# Mutating a nanobody against a DUF4440 protein

The target is a DUF4440 domain-containing protein from Hyphomicrobiales bacteria, possibly just one domain of it. The binder is a 114-residue nanobody.

Target sequence: MIASVSNDPTGAQVDVATSADEREVRAVLDRWVRAIRSHDLDAVCAERTDDIVMFDVPEPIRLAGMGEYRSSWVQYFAFEGSREFQLQDLHVVCGSDLAWAHALLRCEGVPEATARLTVGFVKQDGAWRVAHEHHSGPAK

Starting nanobody: QVQLVETGGGLVQPGGSLRLSCTASGFTDDIKVMTWYRQAPGKQRELVAVINLRSGKTNYTDSVRGRFTISRDNTKNMVYLQMNSLKPEDTAVYYCNVEYWGSWGQGTQVTVSS

Backbone model:
């Protein structure tokens, strides 16, 4: 195995998750960011669970299921800053069958230039999928 | 301060058409995106269509794509929703709103029944 499951400075393998699992969780997010920037709605919705729940900035208070999740991106793509969507300071906590992550969201030139994201992942049939997203900004 | 008033709703038979209007008083250059939503009885408000007022780019939810058209008349500070091939499931109160932070108006009722 050329990659350790952790960055332990002693070289000892930590029994948490393989480096392959964390790499794949990060890759899921990277593909998602690229899909948002290209306005590829099908690719944005890929690698999500069918029963995904999202808490987003605009109404409604909760988006439940793939249909509502997909529709939320229809509005966001109308904002030109969506093509500059990026994650900053991404931190991932990865177990063997559950993971979560948090990051800052940056979109140059739009009100959402400083927001935050929390993402929950599950592993289904050997594939990592997003089951929950929480997008928020500080209260004004 | 922007106030939004929706008009143009009514009773129509399946397959019919309606054109909704969103009149903005105080419509300003600060508003870049307008959105039509709808709320059927017992359901959450859901997105229908969106327009970028600067570029003219539009988008739609899947259930209305190809049947509804959102548009803007820059000379009148109005946004429209042309609804064609209406179905009973389009029955709802329709609202327009601005960006992510606008206030809701009273909406306009659309009823599609035979």
């Amino acid at each position: 195995m050329i990659a350790s499951v952790s960055n332990d400075p002693t070289g000892a393998q930590v029994d948490v998750a393989t480096s392959a699992d964390e790499r794949e969780v990060r890759a899921v997010l990277d593909r998602w960011v690229r899909a948002i920037r290209s306005h590829d709605l099908d690719a944005v919705c890929a690698e999500r669970t069918d029963d995904i729940v999202m808490f987003d900035v605009p109404e409604p208070i909760r988006l439940a299921g793939m249909g509502e999740y997909r529709s939320s991106w229809v509005q966001y793509f109308a904002f030109e800053g969506s093509r500059e969507f990026q994650l900053q300071d991404l931190h991932v906590v990865c177990g063997s069958d559950l993971a979560w992550a948090h990051a800052l969201l940056r979109c140059e030139g739009v009100p959402e230039a400083t927001a935050r994201l929390t993402v929950g992942f599950v592993k289904q049939d050997g594939a990592w999928r997003v089951a929950h997203e929480h997008h928020s900004g500080p209260a004004k | 301060q922007v106030q939004l008033v929706e008009t143009g709703g009514g009773l129509v038979q399946p397959g019919g058409s309606l054109r909704l209007s969103c009149t903005a008083s105080g419509f300003t250059d600060d508003i870049k995106v307008m959105t039509w939503y709808r709320q059927a009885p017992g359901k959450q408000r859901e997105l229908v269509a969106v327009i970028n007022l600067r570029s003219g780019k539009t988008n739609y939810t899947d259930s209305v794509r190809g049947r509804f058209t959102i548009s803007r008349d820059n000379t009148k500070n109005m946004v429209y929703l042309q609804m064609n091939s209406l179905k009973p499931e389009d029955t709802a109160v329709y609202y327009c709103n601005v960006e992510y932070w606008g206030s809701w108006g009273q909406g306009t009722q659309v009823t599609v029944s035979s």

The site on the target is a helical surface bearing Val74, Gln75 and Ala78, bordered by loop residues including Val57, Pro58, Glu59, Phe79 and Glu80. Numbering runs sequentially along each chain and follows no antibody scheme.

Every structure and effect here is computed rather than measured. Each mutant is made from, and compared with, the incumbent, the best nanobody so far.

## Mutant 1

The variant combining valine 33 to leucine with glutamate 99 to tyrosine outperforms the starting nanobody in predicted binding. In CDR1, Leu33 keeps valine's packing against target Ala78 and Phe79 and also reaches Gln75. In CDR3, Tyr99 retains contact with target Phe79 and trades a backbone hydrogen bond to Gln75 for packing against Gln75 and Pro58.

Elsewhere, binder Ser55 and Asn59 gain hydrogen bonds to target Glu80 and the Val74 backbone, respectively. Fuller coverage of a largely nonpolar patch may explain the gain, though neither mutation can be credited alone. Both are carried forward.

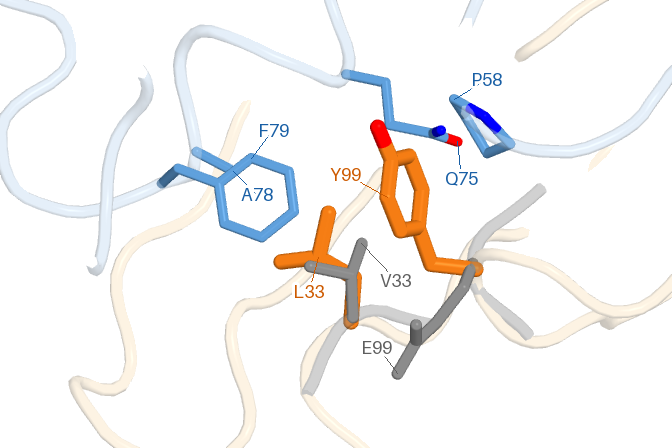
Valine 33 to leucine and glutamate 99 to tyrosine, with the old binder overlaid on the new pose: old side chains gray, new ones orange, and target Pro58, Gln75, Ala78 and Phe79 blue. Dashes in these pictures mark polar contacts in a single prediction; the description keeps to bonds found in a majority of the models.

## Mutant 2

Swapped into the incumbent, tyrosine 99 to arginine severely impairs predicted binding. The tyrosine lies against target Pro58, Gln75 and Phe79, whereas the mutant cannot be placed reliably. A flexible, charged side chain is probably a poor substitute for a flat ring beside proline and phenylalanine. Tyr99 stays.

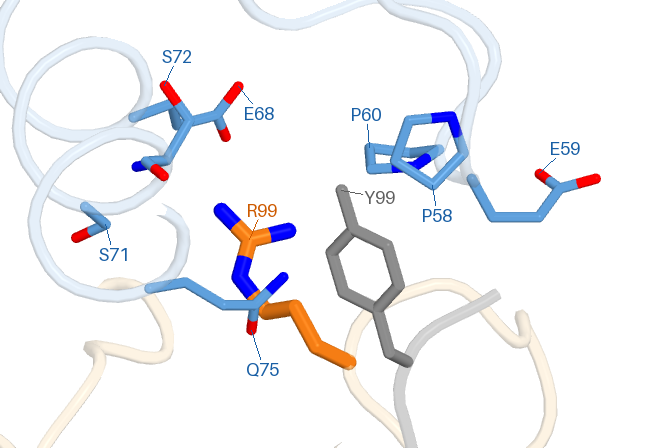
Tyrosine 99 to arginine, overlaid on the incumbent's pose near target Pro58, Glu59 and Gln75.

## Mutant 3

Tyrosine 99 to glycine with tyrosine 100 to phenylalanine produces looser predicted binding. Gly99 offers only a backbone hydrogen bond to target Gln75, while the ring at binder position 100 moves from target Val57 and Pro58 to Gln75, Tyr76 and Phe79. Other contacts appear, including a salt bridge from binder Arg45 to target Glu59, but apparently do not make up for those lost. Neither mutation is kept.

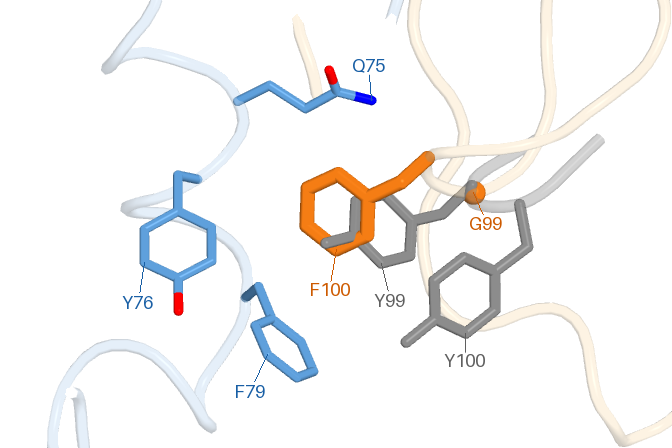
Tyrosine 99 to glycine and tyrosine 100 to phenylalanine near target Gln75, Tyr76 and Phe79, with the old binder overlaid on the new pose.

## Mutant 4

With lysine 32 to arginine, predicted binding deteriorates. Lys32 has no steady partner in the incumbent, while Arg32 packs against target Glu108 and forms a salt bridge with it. Binder Trp104 also gains a hydrogen bond to target Glu59. These contacts do not explain the decline, a reminder that an added salt bridge guarantees nothing. Lys32 stays.

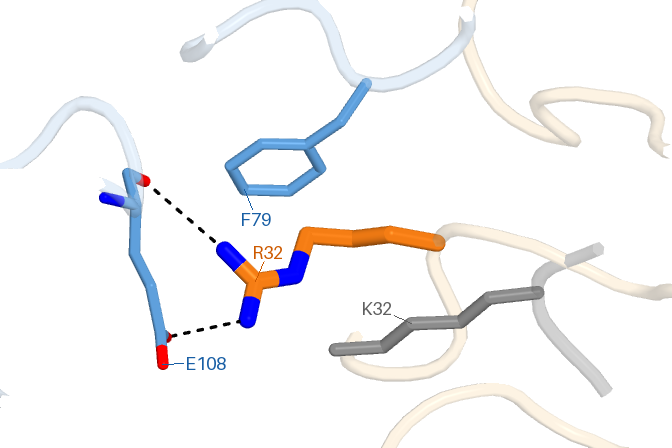
Lysine 32 to arginine beside target Phe79 and Glu108.

## Mutant 5

The binding prediction for leucine 33 to asparagine with glycine 102 to serine is a large loss. Leu33 rests on target Gln75, Ala78 and Phe79, while Gly102 only grazes target Glu59. No dependable complex emerges for the mutant. Placing a polar amide against nonpolar neighbors is a plausible cause, but that change is not tested alone. Both are discarded.

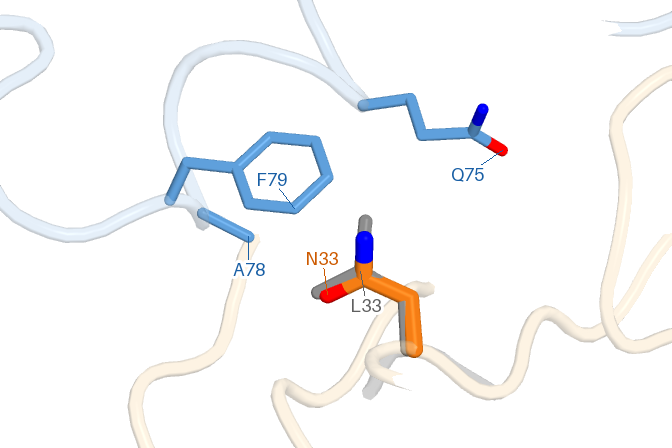
Leucine 33 to asparagine, overlaid on the incumbent's pose near target Gln75, Ala78 and Phe79.

## Mutant 6

Mutating leucine 33 to serine and tyrosine 99 to isoleucine leaves predicted binding greatly diminished. The original pair covers target Pro58, Gln75, Ala78 and Phe79, and without it the nanobody's placement is uncertain. Two smaller side chains may leave too much of this patch uncovered. The incumbent stands.

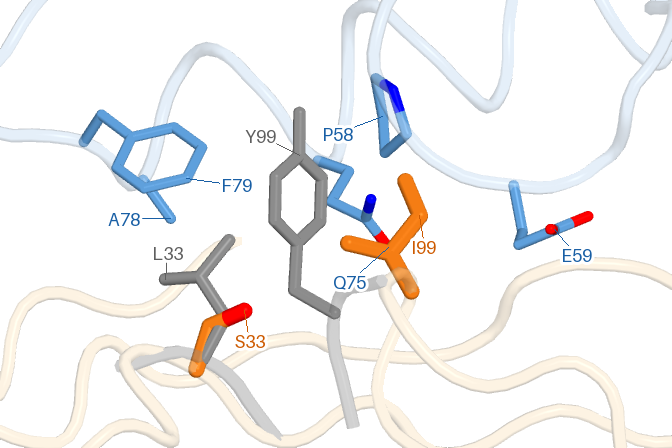
Leucine 33 to serine and tyrosine 99 to isoleucine, overlaid on the incumbent's pose near target Pro58, Gln75, Ala78 and Phe79.

## Mutant 7

The variant with threonine 35 to glutamine and asparagine 52 to proline falls far short of the incumbent in predicted binding. Thr35 hydrogen-bonds to target Gln75, and Asn52 to target Glu80 and the Ala78 backbone. The mutant has no trustworthy pose. Proline cannot donate hydrogen bonds and glutamine may be too long, so either could be responsible. Neither is kept.

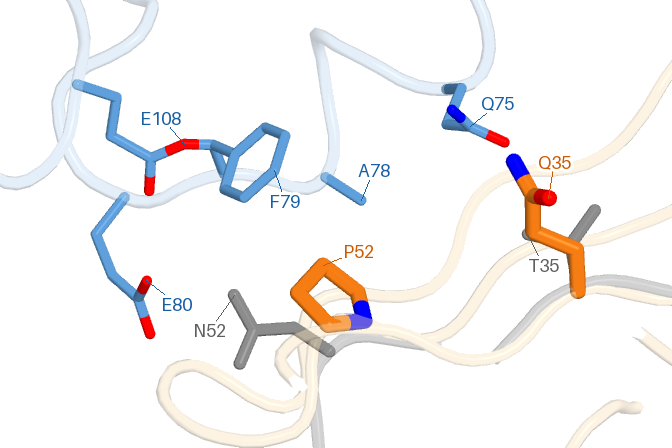
Threonine 35 to glutamine and asparagine 52 to proline, overlaid on the incumbent's pose near target Gln75, Ala78 and Glu80.

## Mutant 8

Introduced together, leucine 33 to methionine and tyrosine 99 to isoleucine sharply impair predicted binding. The incumbent's packing around target Gln75 and Phe79 gives way to an uncertain arrangement. Both replacements are hydrophobic, which suggests that this patch needs a particular shape as well as nonpolar character. The pair is dropped.

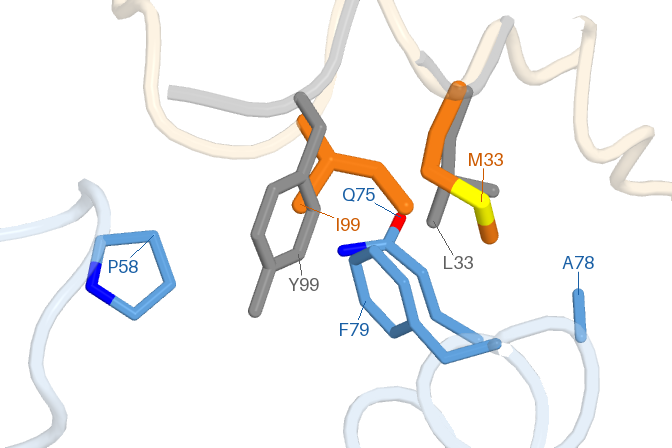
Leucine 33 to methionine and tyrosine 99 to isoleucine, overlaid on the incumbent's pose near target Pro58, Gln75, Ala78 and Phe79.

## Mutant 9

Tyrosine 99 to proline with tyrosine 100 to histidine gives looser modelled binding. Pro99 keeps contact with target Gln75 but loses Pro58 and Phe79. His100 merely brushes target Val57 and Pro58, where tyrosine packs. Thinner contact across CDR3 probably accounts for the decline, and both tyrosines stay.

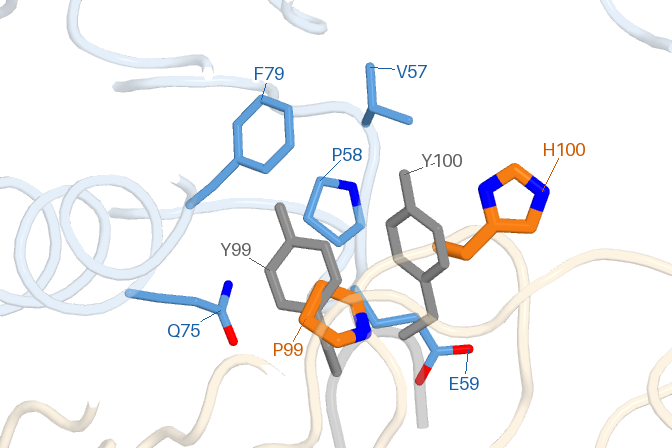
Tyrosine 99 to proline and tyrosine 100 to histidine beside target Val57, Pro58, Gln75 and Phe79.

## Mutant 10

With valine 50 to tyrosine and serine 55 to proline, predicted binding deteriorates steeply. In CDR2, Val50 sits against target Gln75 and Ala78, and Ser55 hydrogen-bonds to target Glu80. The mutant finds no convincing placement. Tyrosine may crowd the target helix, or proline may distort the binder loop. Both are rejected.

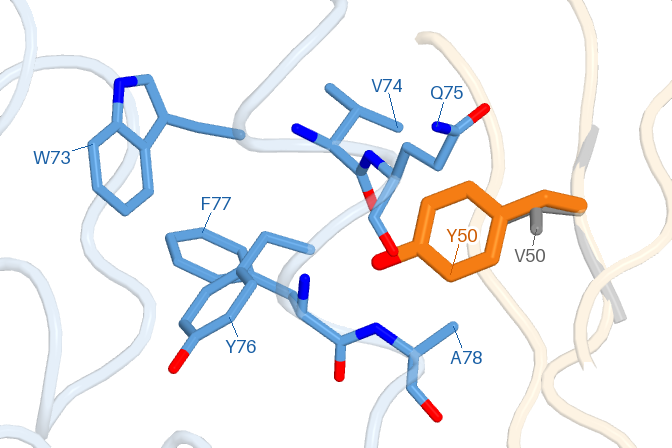
Valine 50 to tyrosine, overlaid on the incumbent's pose near target Val74, Gln75 and Ala78.

## Mutant 11

The binding prediction for lysine 57 to isoleucine is a gain. Lys57 hydrogen-bonds to the backbone of target Phe77 and contacts Ala78, but its positive charge lies near target Arg83. Ile57 keeps the Ala78 packing while shedding both bond and charge. Relief of repulsion plausibly outweighs the lost hydrogen bond, and Ile57 joins the incumbent.

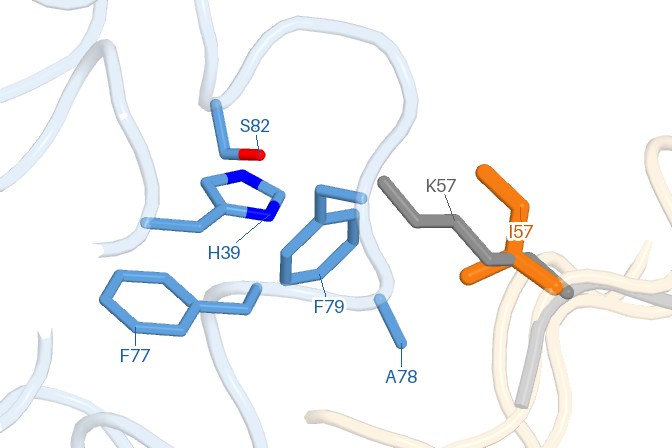
Lysine 57 to isoleucine beside target His39, Phe77 and Ala78.

## Mutant 12

Mutating tyrosine 99 to alanine and tyrosine 100 to alanine leaves computed binding diminished. Ala99 touches target Gln75 but reaches neither Pro58 nor Phe79. Ala100 exchanges packing against target Val57 for a backbone-to-backbone hydrogen bond with Glu59. That bond seems insufficient to replace the rings, so the incumbent remains.

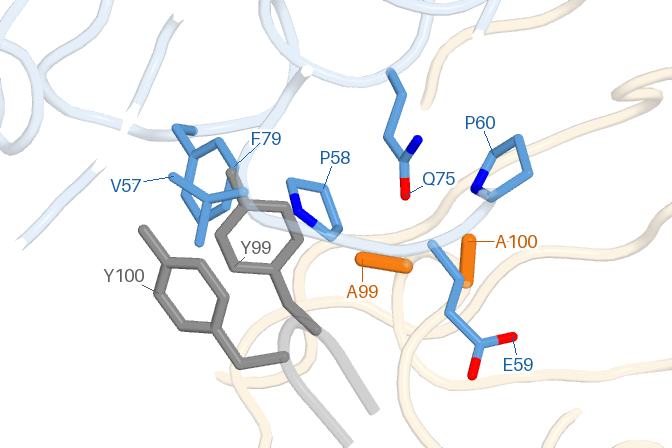
Tyrosines 99 and 100 to alanine beside target Val57, Pro58, Glu59, Gln75 and Phe79.

## Mutant 13

The variant with aspartate 30 to serine and tyrosine 99 to asparagine greatly underperforms the incumbent in predicted binding. Position 30 has no lasting target contact either way, while Asn99 loses tyrosine's hold on target Pro58, Gln75 and Phe79. Binder Ser55 and Ile57 also lose their packing, although contacts form elsewhere. Position 99 is the likelier cause, but is not isolated here. Neither mutation is kept.

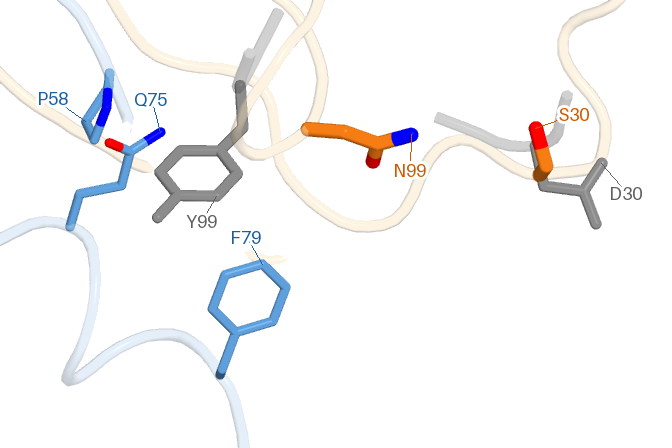
Aspartate 30 to serine and tyrosine 99 to asparagine, shown with target Pro58, Gln75 and Phe79.

## Mutant 14

Placed in the incumbent, tyrosine 99 to serine strongly impairs predicted binding. Ser99 scarcely reaches target Gln75 and loses Pro58 and Phe79 altogether. Both side chains carry a hydroxyl, so this single mutation points to the ring's surface and reach as what matters. Tyr99 stays.

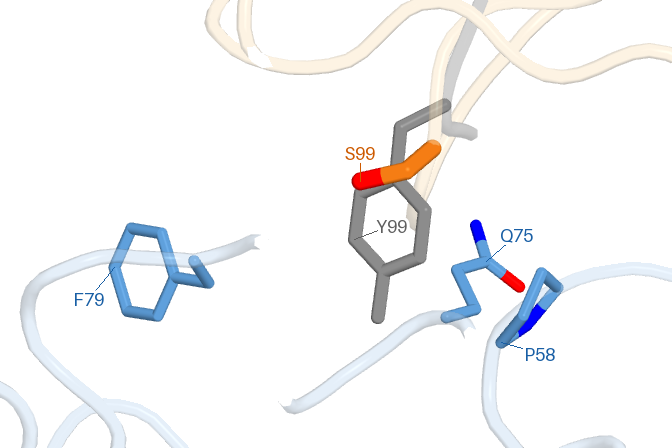
Tyrosine 99 to serine beside target Pro58, Gln75 and Phe79.

## Mutant 15

Leucine 33 to tyrosine with asparagine 59 to arginine produces far looser predicted binding. In the incumbent, Leu33 meets target Ala78 and Phe79, while Asn59 lies against target Val74 and hydrogen-bonds to its backbone. The mutant's pose is unresolved, perhaps because one or both larger side chains cannot fit against the helix. Both are dropped.

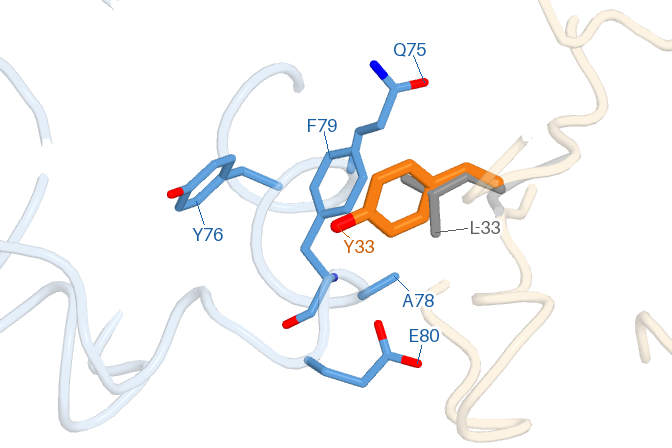
Leucine 33 to tyrosine, overlaid on the incumbent's pose near target Gln75, Ala78 and Phe79.

## Mutant 16

With isoleucine 57 to glutamine and asparagine 59 to alanine, predicted binding deteriorates sharply. No reliable complex is obtained. Glutamine puts a polar group where isoleucine meets target Ala78, and alanine lacks an amide for bonding to the target's Val74 backbone. Either change could contribute, and the incumbent is retained.

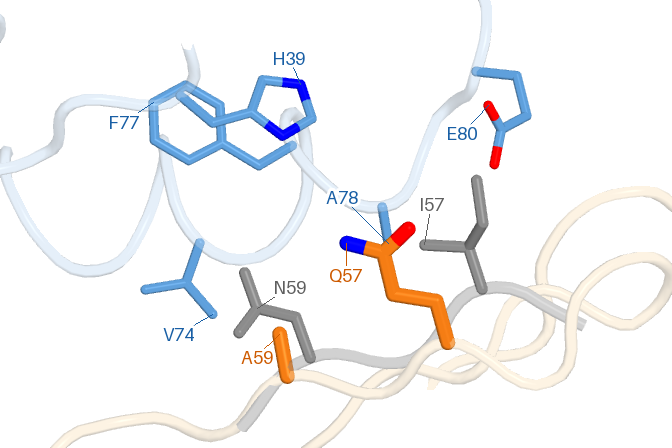
Isoleucine 57 to glutamine and asparagine 59 to alanine beside target Val74, Phe77 and Ala78.

## Mutant 17

The binding prediction for tyrosine 99 to valine with glycine 102 to histidine is a loss. Val99 still packs against target Gln75 and Phe79 but misses Pro58. His102, like glycine, only skims target Glu59. Valine's shorter reach is a reasonable explanation, although histidine may also play a part. Neither is kept.

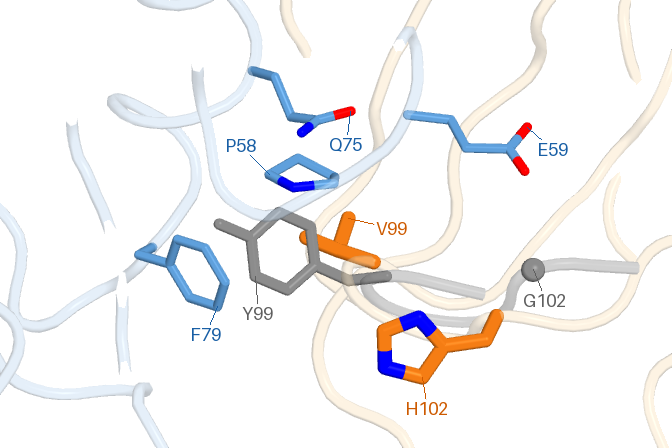
Tyrosine 99 to valine and glycine 102 to histidine beside target Pro58, Glu59, Gln75 and Phe79.

## Mutant 18

Mutating threonine 35 to serine and serine 55 to lysine leaves predicted binding enhanced. Ser35 preserves the hydrogen bond to target Gln75, Lys55 preserves the packing against target Glu80, and binder Leu47 gains contact with target Ser71. Lysine's charge may suit the nearby glutamate, but no salt bridge appears, and the contacts do not clearly explain the gain. Both mutations are carried forward.

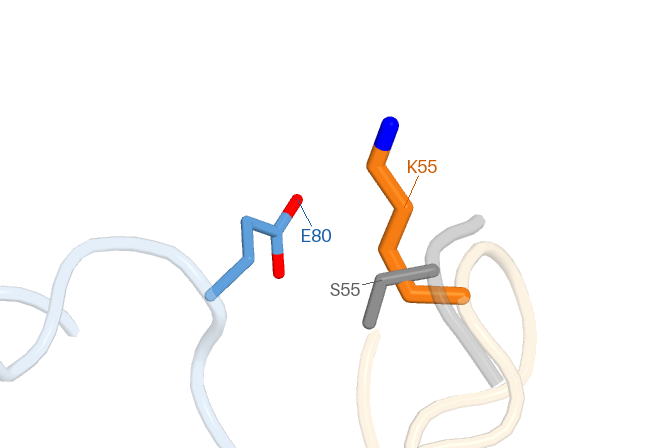
Serine 55 to lysine beside target Glu80.

## The resulting nanobody

Mutant 18 is the best design overall, with a confidently modelled interface and far better predicted binding than the start. It carries valine 33 to leucine, threonine 35 to serine, serine 55 to lysine, lysine 57 to isoleucine and glutamate 99 to tyrosine.

Final sequence: QVQLVETGGGLVQPGGSLRLSCTASGFTDDIKLMSWYRQAPGKQRELVAVINLRKGITNYTDSVRGRFTISRDNTKNMVYLQMNSLKPEDTAVYYCNVYYWGSWGQGTQVTVSS

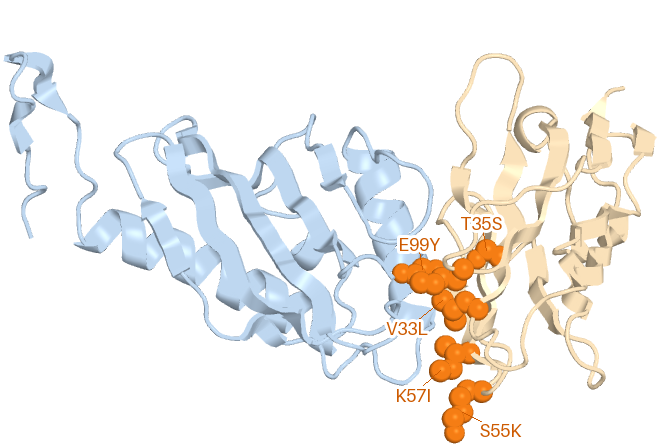
The final complex, with the target pale blue, the binder pale orange and side chains that differ from the start as orange spheres.

## What this target wants from a binder

The predictions favor covering target Pro58, Gln75, Ala78 and Phe79 with a tyrosine ring at binder position 99 and a medium-sized aliphatic side chain, leucine, at 33. In the final model, binder Tyr100 extends this cover to target Val57 and Pro111, while binder Leu47 and Val50 line the helix.

Around that packing, the favored design has well-placed polar groups. Binder Ser35 and Tyr37 hydrogen-bond to target Gln75, binder Asn52 and Asn59 to the target backbone at Ala78 and Val74, and binder Asp62 pairs with target Arg70. Binder position 57 does better with nonpolar isoleucine than with a positive charge near target Arg83. Binder Ser35 and Lys55 are supported only as a pair.

The predictions argue most directly against replacing binder Tyr99 with arginine or serine, or binder Lys32 with arginine. Paired mutations also suggest avoiding other smaller residues at 99, substitutes for Leu33, added bulk at 35, 50 or 59, proline at 52 or 55, and removal of the Asn59 amide.